Researcher: How can a small helical binder cover exposed aromatic side chains while also satisfying the charges and backbone groups around them? That is the problem at this site on a DUF2203 domain-containing protein from Gemmatimonadota.

Target sequence: MTKKFSLDEANRMLPLVTRIVRDIIEHYREWQRTVEAFEIAATLNRSDKPTPEAEALQHKAQELARDIQGFVGELTRLGLEFKGFELGLVDFPADVEGRNIFWCWKHGEPEVGYWHDLDAGFNGRQPVDALLQPSIAHHH

Starting 72-residue minibinder: MPEPLSNSEQLARVRQFGEELFEEQREQLVDALERSGASARAIRRELAEHDRERRRFQRRMDALAESLDRRQ

Predicted complex (target, then binder):
Amino acid sequence: MTKKFSLDEANRMLPLVTRIVRDIIEHYREWQRTVEAFEIAATLNRSDKPTPEAEALQHKAQELARDIQGFVGELTRLGLEFKGFELGLVDFPADVEGRNIFWCWKHGEPEVGYWHDLDAGFNGRQPVDALLQPSIAHHH
Amino acid sequence: MPEPLSNSEQLARVRQFGEELFEEQREQLVDALERSGASARAIRRELAEHDRERRRFQRRMDALAESLDRRQ
Repeated sequence: MTKKFSLDEANRMLPLVTRIVRDIIEHYREWQRTVEAFEIAATLNRSDKPTPEAEALQHKAQELARDIQGFVGELTRLGLEFKGFELGLVDFPADVEGRNIFWCWKHGEPEVGYWHDLDAGFNGRQPVDALLQPSIAHHH
Repeated sequence: MPEPLSNSEQLARVRQFGEELFEEQREQLVDALERSGASARAIRRELAEHDRERRRFQRRMDALAESLDRRQ
């Protein structure tokens, strides 16, 4: 069985989740910069001979990749789905009145305020208010 | 003292660890979506952004490998 979260539980976890996701995004950005710097350093020679700067950047890229994997593992162990190193999207599995959905949060949002069904994904997410106000839809 | 790696060998390591990063993330996402009961279409849609990022990295590594080969 997949762990399920209430909206309130998701929001209570958000301070921890925010810190982990910030670490992922910052390390991923640094990893990208490190790989780019490696590309430059590796091509400065007219030969394939070792470059101490390129070697240092390769080691740094390796260390950053390992750190990112560990941070994503922290989210996975919490029962969460991390979706995208650049956007920092997190889905919290939920069951609302027998319906399987996700509470959806994106890095930078002040609270868990959106949801989507299993097939809609981030691009189909809706505000939680829409889930909680079915009578308005019936009026029109 | 260990022999220094050539830039081509350094590239192979950068590629290896980057590919491991993307593959592990992809496997975790697929596994989670399958456990949640997502359809094959939904899984492909969720992977599209991840796979785009991965292909961008792969293209950069391929271009660098070609550049290093031309310097031989």

Modeller: All structures and outcomes here are computed, not measured. Each design swaps binder residues in the running best, which stays unchanged unless I say otherwise.

Researcher: Binder Phe22 rests against target Trp31 and Phe85, and binder Glu24 hydrogen-bonds to target Gln69. Weaker or stronger with F22W and E24L?

Modeller: Much weaker, by prediction. Leu24 meets target Gln69 and Val72 without the hydrogen bond, while Trp22 only grazes target Tyr28. The larger ring may not fit its predecessor's place.

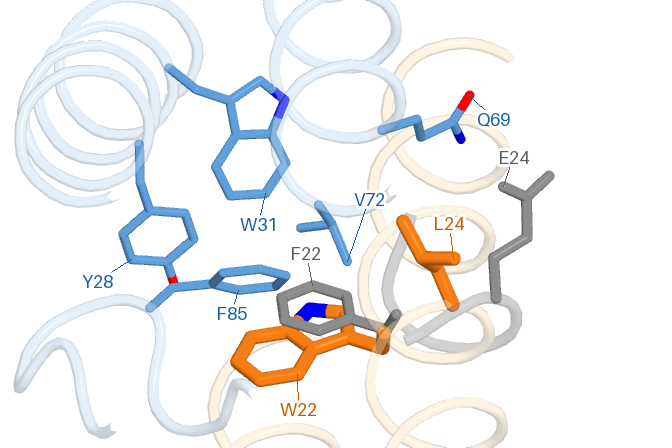
F22W and E24L, old side chains gray and new ones orange, with target Tyr28, Trp31, Gln69, Val72 and Phe85 in blue. The close-ups each come from a single predicted structure, whose polar contacts are dashed; only those that persist from model to model count as bonds in the text.

Researcher: In the first helix, Val14 nestles among target Val35, Phe38 and Gln58; Ala32 touches target Glu81. Do V14A and A32E cost us binding?

Modeller: Yes, a large loss is predicted, and no reliable pose emerges. Alanine may leave a cavity, and glutamate may repel target Glu81.

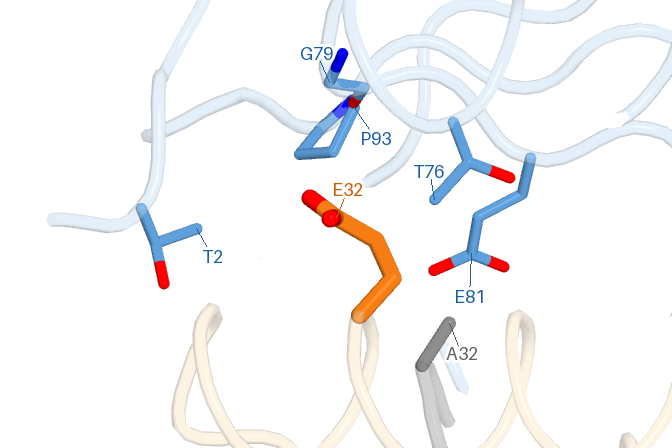
A32E with target Thr76, Glu81 and Pro93.

Researcher: Arg13 leans on target Gln58, and the binder's terminal Gln72 on target Asp48. Can I order R13A with Q72E without worrying about binding?

Modeller: No, predicted binding drops. Ala13 still touches target Gln58, but Glu72 has no lasting partner, perhaps because target Asp48 repels it.

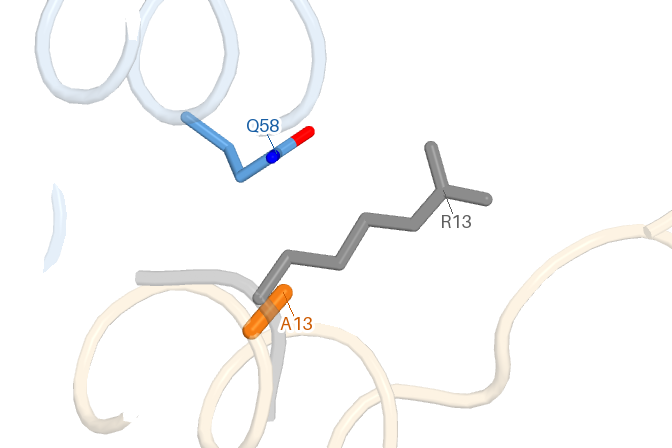
R13A with target Gln58.

Researcher: Ser36 skims target Glu81, Phe102 and Leu118; Arg56 forms a salt bridge with target Glu86. Is S36D with R56N affinity-enhancing, affinity-reducing or neutral?

Modeller: Neutral, as modelled, so neither is kept. Asp36 hydrogen-bonds to target Thr2 and pairs with target Lys4, but sits near the negative target Glu81. Asn56 loses the bridge. These effects may cancel.

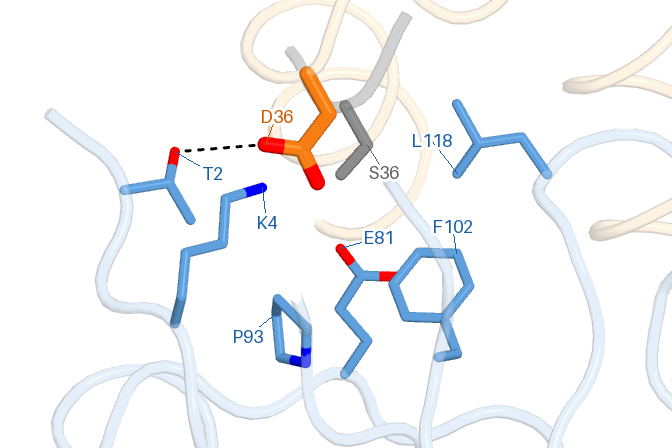
S36D with target Thr2, Lys4 and Glu81.

Researcher: On the second helix, Ala42 touches target Asp119, Phe57 meets target Trp31, and Leu64 covers target Phe38 and Glu39. If A42E, F57M and L64R were the only differences, would binding remain the same?

Modeller: No, it is predicted to fall sharply, and the binder shifts. Glu42 faces target Asp119, Met57 still meets target Trp31, and Arg64 bridges to target Glu36. Repulsion and lost hydrophobic packing may outweigh that bridge.

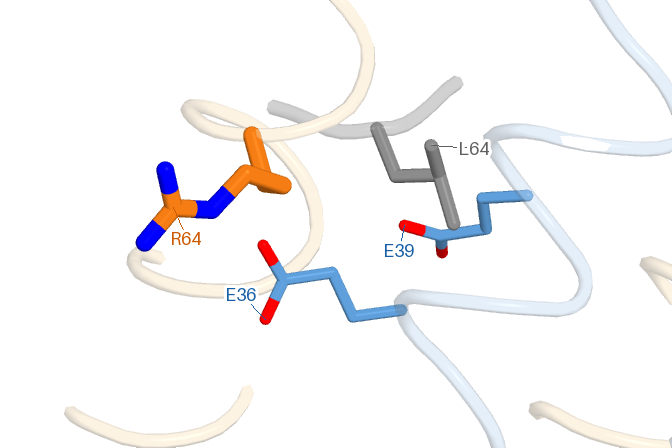
L64R with target Glu36 and Glu39, the old binder overlaid on the new pose.

Researcher: Phe17 contacts target Gln62, Ser67 brushes target Thr43, and Gln72 meets target Asp48. Is the design with F17M, S67A and Q72Y worth pursuing?

Modeller: Not for binding, which is predicted to stay about level. Met17 reaches target Trp31, Ala61, Gln62 and Ala65, Ala67 stays peripheral, and Tyr72 adds target Ser47. Flexible methionine seems an adequate substitute for the ring, but the added contacts bring no clear gain.

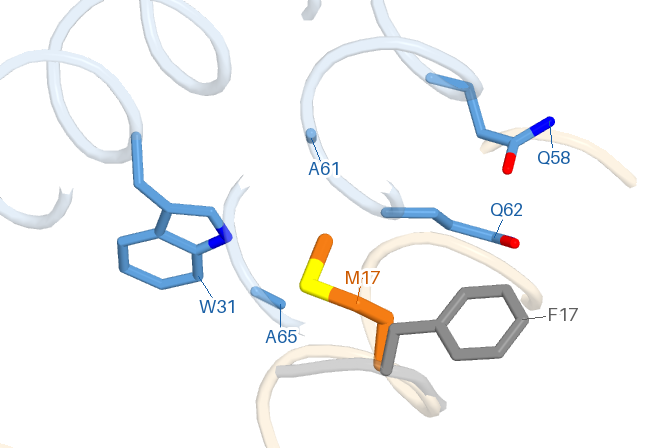
F17M with target Trp31, Ala61, Gln62 and Ala65.

Researcher: Leu21 sits against target Ile68, Gln69 and Phe85, while binder Gln72 touches target Asp48. Weaker or stronger with L21N and Q72R?

Modeller: Far weaker in the prediction, with no trustworthy pose. Asparagine probably suits this largely hydrophobic patch poorly, since burying an amide costs its hydrogen bonds to water.

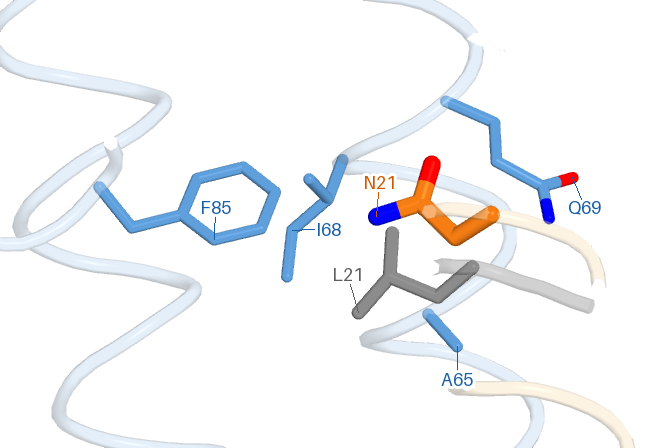
L21N with target Ile68, Gln69 and Phe85.

Researcher: Val14 contacts target Val35, Phe38 and Gln58, whereas Ser36 only skims target Glu81, Phe102 and Leu118. Do V14A and S36I cost us anything?

Modeller: Yes, computed binding falls steeply. Ala14 retains only target Val35, Ile36 scarcely reaches target Leu118, and binder Phe22 leaves target Trp31. Both designs with V14A fare badly, suggesting that this position needs bulk.

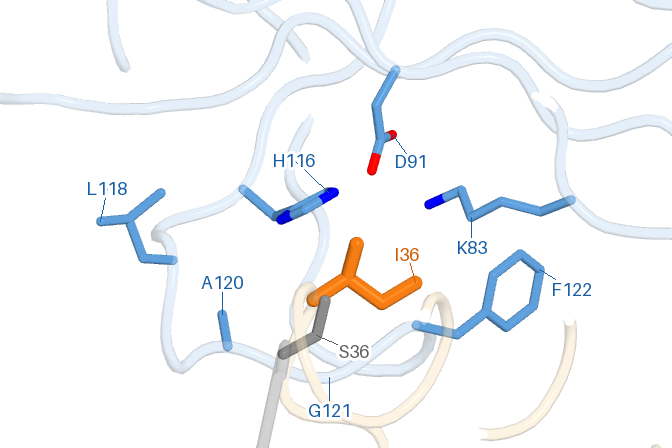
S36I with target Lys83, Asp91 and Leu118, the old binder overlaid on the new pose.

Researcher: Leu11 rests on target Phe38, binder Arg13 on target Gln58, and binder Phe22 on target Trp31 and Phe85. Can I safely order L11W, R13S and F22Y?

Modeller: No, binding is expected to drop. Ser13 hydrogen-bonds to target Gln58, and Tyr22 keeps its aromatic partners while bonding to target Tyr28. Trp11, however, hardly reaches target Phe38. The new hydrogen bonds may not repay that lost packing.

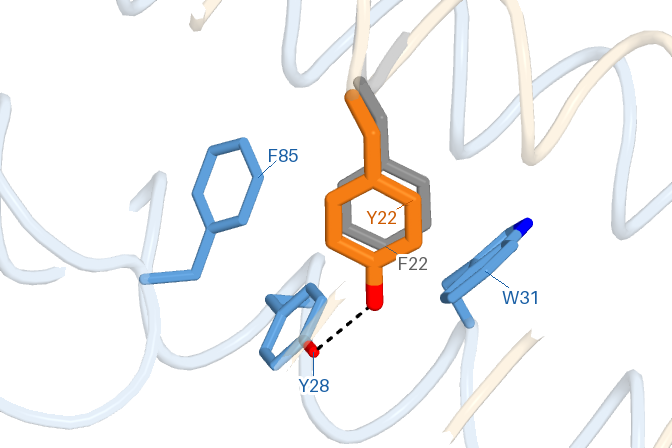
F22Y with target Tyr28, Trp31 and Phe85.

Researcher: Gln10 touches target Phe38 and Glu55 and hydrogen-bonds to target Gln58. Leu64 covers target Phe38 and Glu39; Arg71 bonds to the backbone of target Thr43 and Asn45. How would you classify Q10D, L64F and R71M together?

Modeller: Strongly affinity-reducing, as computed, with no dependable pose to explain it. Methionine cannot supply arginine's hydrogen bonds, and aspartate may repel target Glu55.

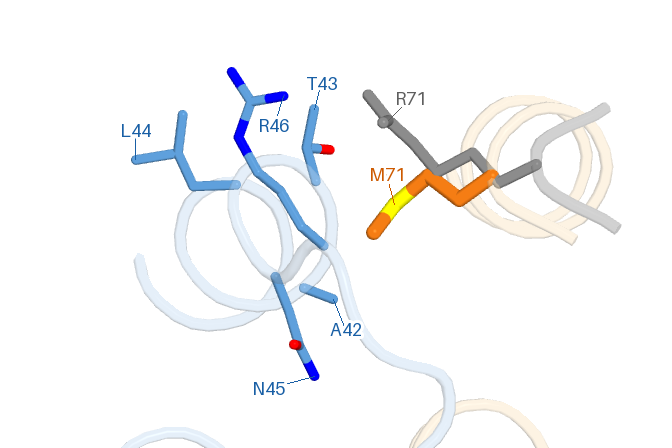
R71M with target Ala42, Thr43 and Asn45.

Researcher: Phe17 touches target Gln62, Glu53 lies against the like-charged target Glu86, and Arg60 pairs with target Glu39. With only F17L, E53Q and R60N changed, would binding stay the same?

Modeller: No, a large decrease is predicted, and the binder's placement is uncertain. Losing the salt bridge or the ring might outweigh any relief from repulsion.

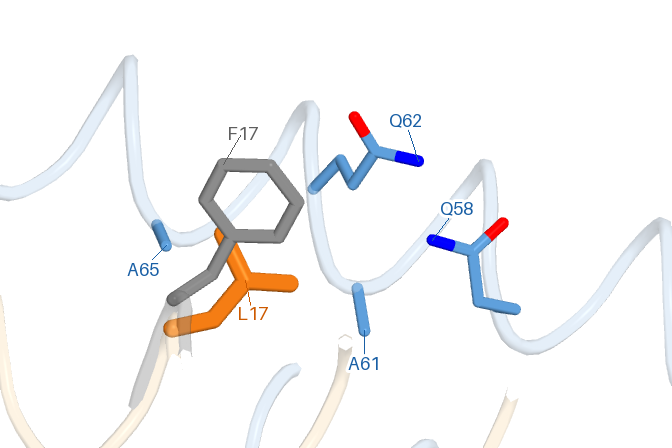
F17L with target Gln58, Ala61, Gln62 and Ala65.

Researcher: In the binder's opening loop, Pro4 touches target Pro50 and Ser6 hydrogen-bonds to target Asp48. On its second helix, Leu68 grazes target Ala42 and Asp48. Is P4L with S6Y and L68R worth pursuing?

Modeller: No, modelled binding is far worse. Leu4 only brushes target Ala42 and Thr43, Tyr6 lies on target Phe38 and Ala42, and Arg68 finds no steady partner. Binder Asn7 loses its backbone bond to target Asp48, suggesting a displaced loop.

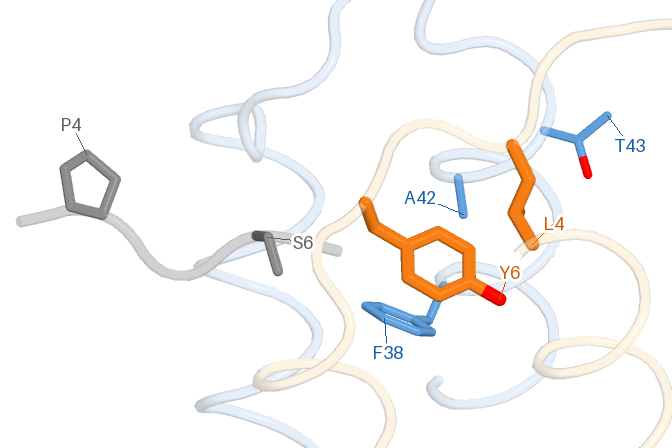
S6Y and P4L with target Phe38, Ala42 and Thr43, the old binder overlaid on the new pose.

Researcher: Gln10 contacts target Phe38, Glu55 and Gln58; Glu46 bridges to target Lys83; Glu53 abuts target Glu86. Weaker or stronger with Q10F, E46A and E53L?

Modeller: Predicted to be much weaker. Phe10 spreads over target Phe38, Gln58, Ala61 and Gln62, while Ala46 and Leu53 disengage and the binder's opening contacts rearrange. Added hydrophobic surface apparently cannot replace the lost polar interactions.

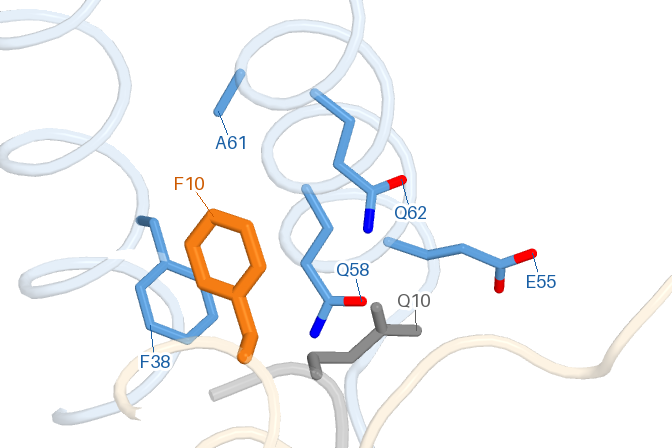
Q10F with target Phe38, Gln58, Ala61 and Gln62.

Researcher: Asn7, starting the first helix, hydrogen-bonds to target Ala42, Asp48, Lys49 and Thr51. Glu20 grazes target Gln69, and Gln28 bonds to target Thr76. How would you classify N7L, E20A and Q28K?

Modeller: Affinity-enhancing, by prediction, and all three enter the running best. Leu7 tucks against target Ala42, Asn45, Asp48 and Lys49, keeping the backbone-to-backbone bond with target Asp48. The backbone of Ala20 bonds to target Gln69, and Lys28 touches target Val72. Leucine may fill the space beside the target's loop at a lower cost in shed water, though no swap can take sole credit.

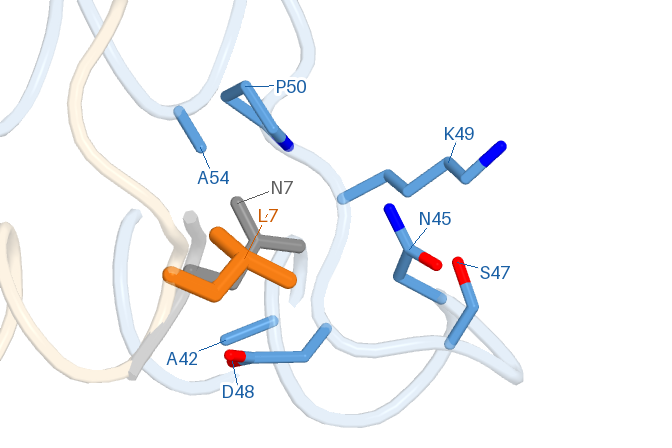
N7L with target Ala42, Asn45, Asp48 and Lys49.

Researcher: Binder Leu7 now lies against that loop, Phe22 meets target Trp31 and Phe85, and Arg71 bonds to the backbone of target Ala42, Thr43 and Asn45. Do L7Y, F22M and R71L cost binding?

Modeller: Yes, the predicted loss is large. Tyr7 packs broadly and hydrogen-bonds to target Ala41 and Asn45, but binder Ser6 and Ser8 lose their bonds to target Asp48. Met22 loses target Phe85, and Leu71 makes only glancing contact. Those losses probably outweigh tyrosine's additions.

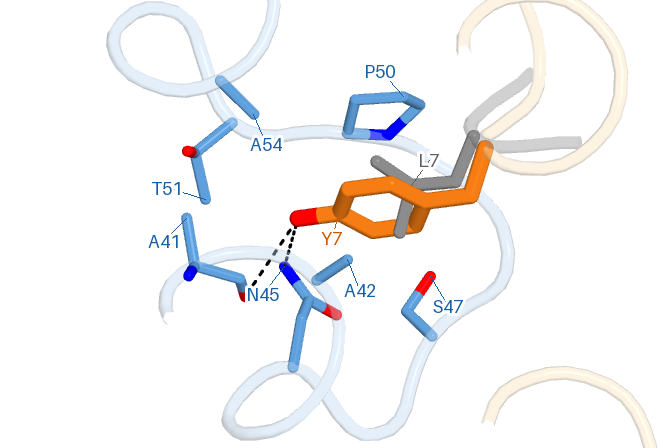
L7Y with target Ala41, Ala42, Asn45 and Pro50.

Researcher: Val14 sits among target Val35, Phe38 and Gln58. Gln25 bonds to the backbone of target Phe82 and touches target Phe85. Can I order V14I with Q25R without worry?

Modeller: No, expect weaker binding. Ile14 keeps the same partners, and Arg25 bonds to the backbone of target Phe82 and Lys83. These contacts do not explain the drop, though a positive charge beside target Lys83 might be costly.

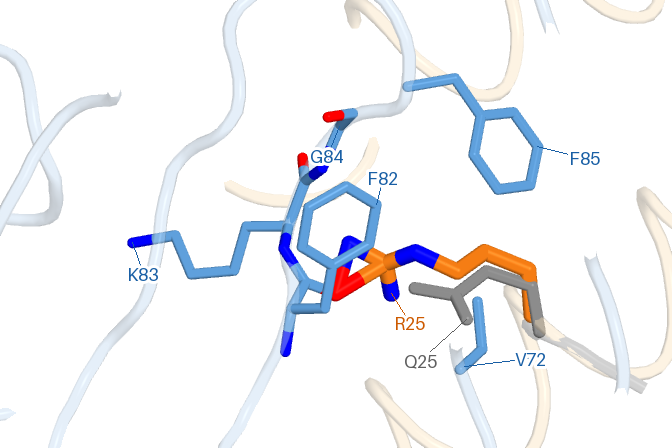
Q25R with target Phe82, Lys83 and Phe85.

Researcher: Glu24 hydrogen-bonds to target Gln69, and Glu46 pairs with target Lys83. If E24M and E46K were the only differences from the running best, would binding hold?

Modeller: No, it is predicted to decrease. Met24 touches target Gln69 and Val72 without the hydrogen bond, and Lys46 faces target Lys83. Turning attraction into repulsion is a plausible cause.

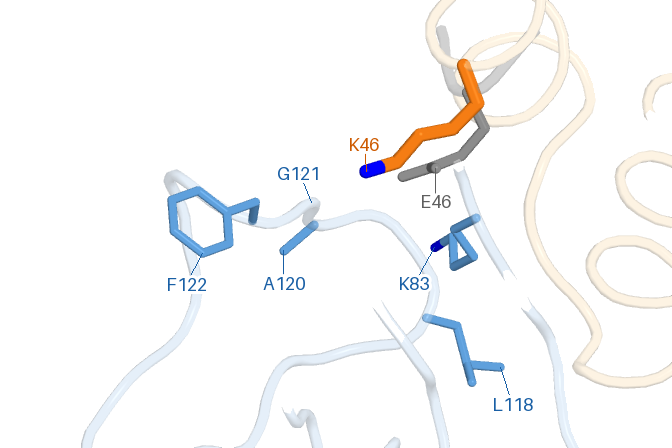
E46K with target Lys83, Leu118 and Phe122.

Researcher: Val14 still contacts target Val35, Phe38 and Gln58, and Glu46 still bridges to target Lys83. Is V14I with E46D worth pursuing?

Modeller: Yes, it is predicted to bind better, and both swaps join the running best. Ile14 may fill the same space more fully. Asp46 keeps the bridge and presses against target Lys83, despite nearby target Asp91. Since V14I loses when paired with Q25R, the accompanying swap evidently matters.

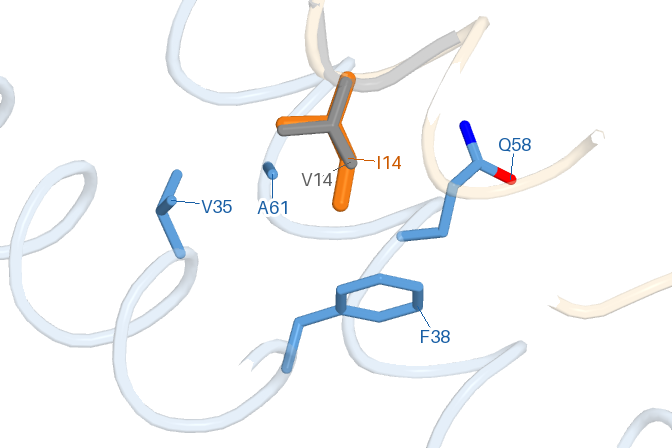
V14I with target Val35, Phe38 and Gln58.

Researcher: Leu68 grazes target Asp48. Arg71 bonds to the backbone of target Ala42 and Thr43 and lies along target Arg46 and Ser47. Weaker or stronger with L68Y and R71N?

Modeller: Much weaker, as computed. Tyr68 reaches target Ala42, but Asn71 has no stable contact and binder Gln72 releases target Asp48. Asparagine is probably too short to reach the target's backbone.

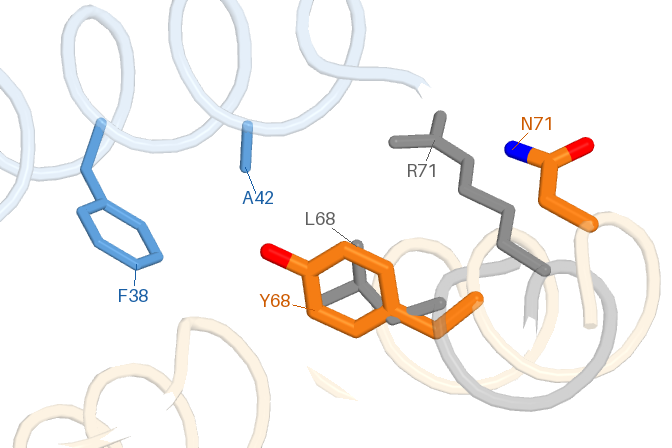
R71N and L68Y with target Phe38 and Ala42, the old binder overlaid on the new pose.

Researcher: Which design is best overall?

Modeller: The one carrying N7L, V14I, E20A, Q28K and E46D. It is predicted to bind far better than the start, with a confidently modelled interface.

Its sequence: MPEPLSLSEQLARIRQFGEALFEEQREKLVDALERSGASARAIRRDLAEHDRERRRFQRRMDALAESLDRRQ

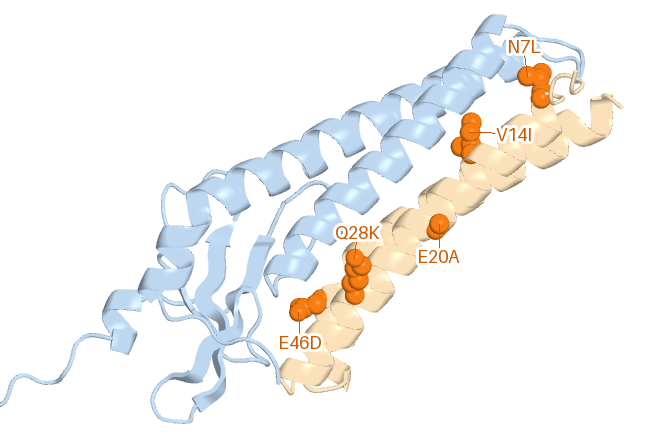
The final complex, target pale blue and binder pale orange, with side chains that differ from the start as orange spheres.

Researcher: What does this target want from a binder?

Modeller: The swaps come in groups, so each preference is an inference. The predictions favor closely fitted hydrophobic side chains along the binder's first helix: leucine at 7 against the loop around target Asp48, isoleucine or valine at 14 against target Val35 and Phe38, leucine at 21 against target Ile68 and Phe85, and phenylalanine at 22 among the target's aromatic rings. Binder Leu11, Phe57 and Leu64 extend that surface.

Around it, they favor glutamine at binder positions 10 and 25, Glu24 bonding to target Gln69, an acid at 46 for target Lys83, Arg60 pairing with target Glu39, and the long Arg71 reaching the target's backbone.

They argue against shrinking position 14, making 21 polar, putting tryptophan at 11 or 22, replacing binder Arg71, disturbing the bonds to target Asp48, or placing positive charge beside target Lys83. Extra contacts alone do not ensure better predicted binding, especially when they displace these interactions.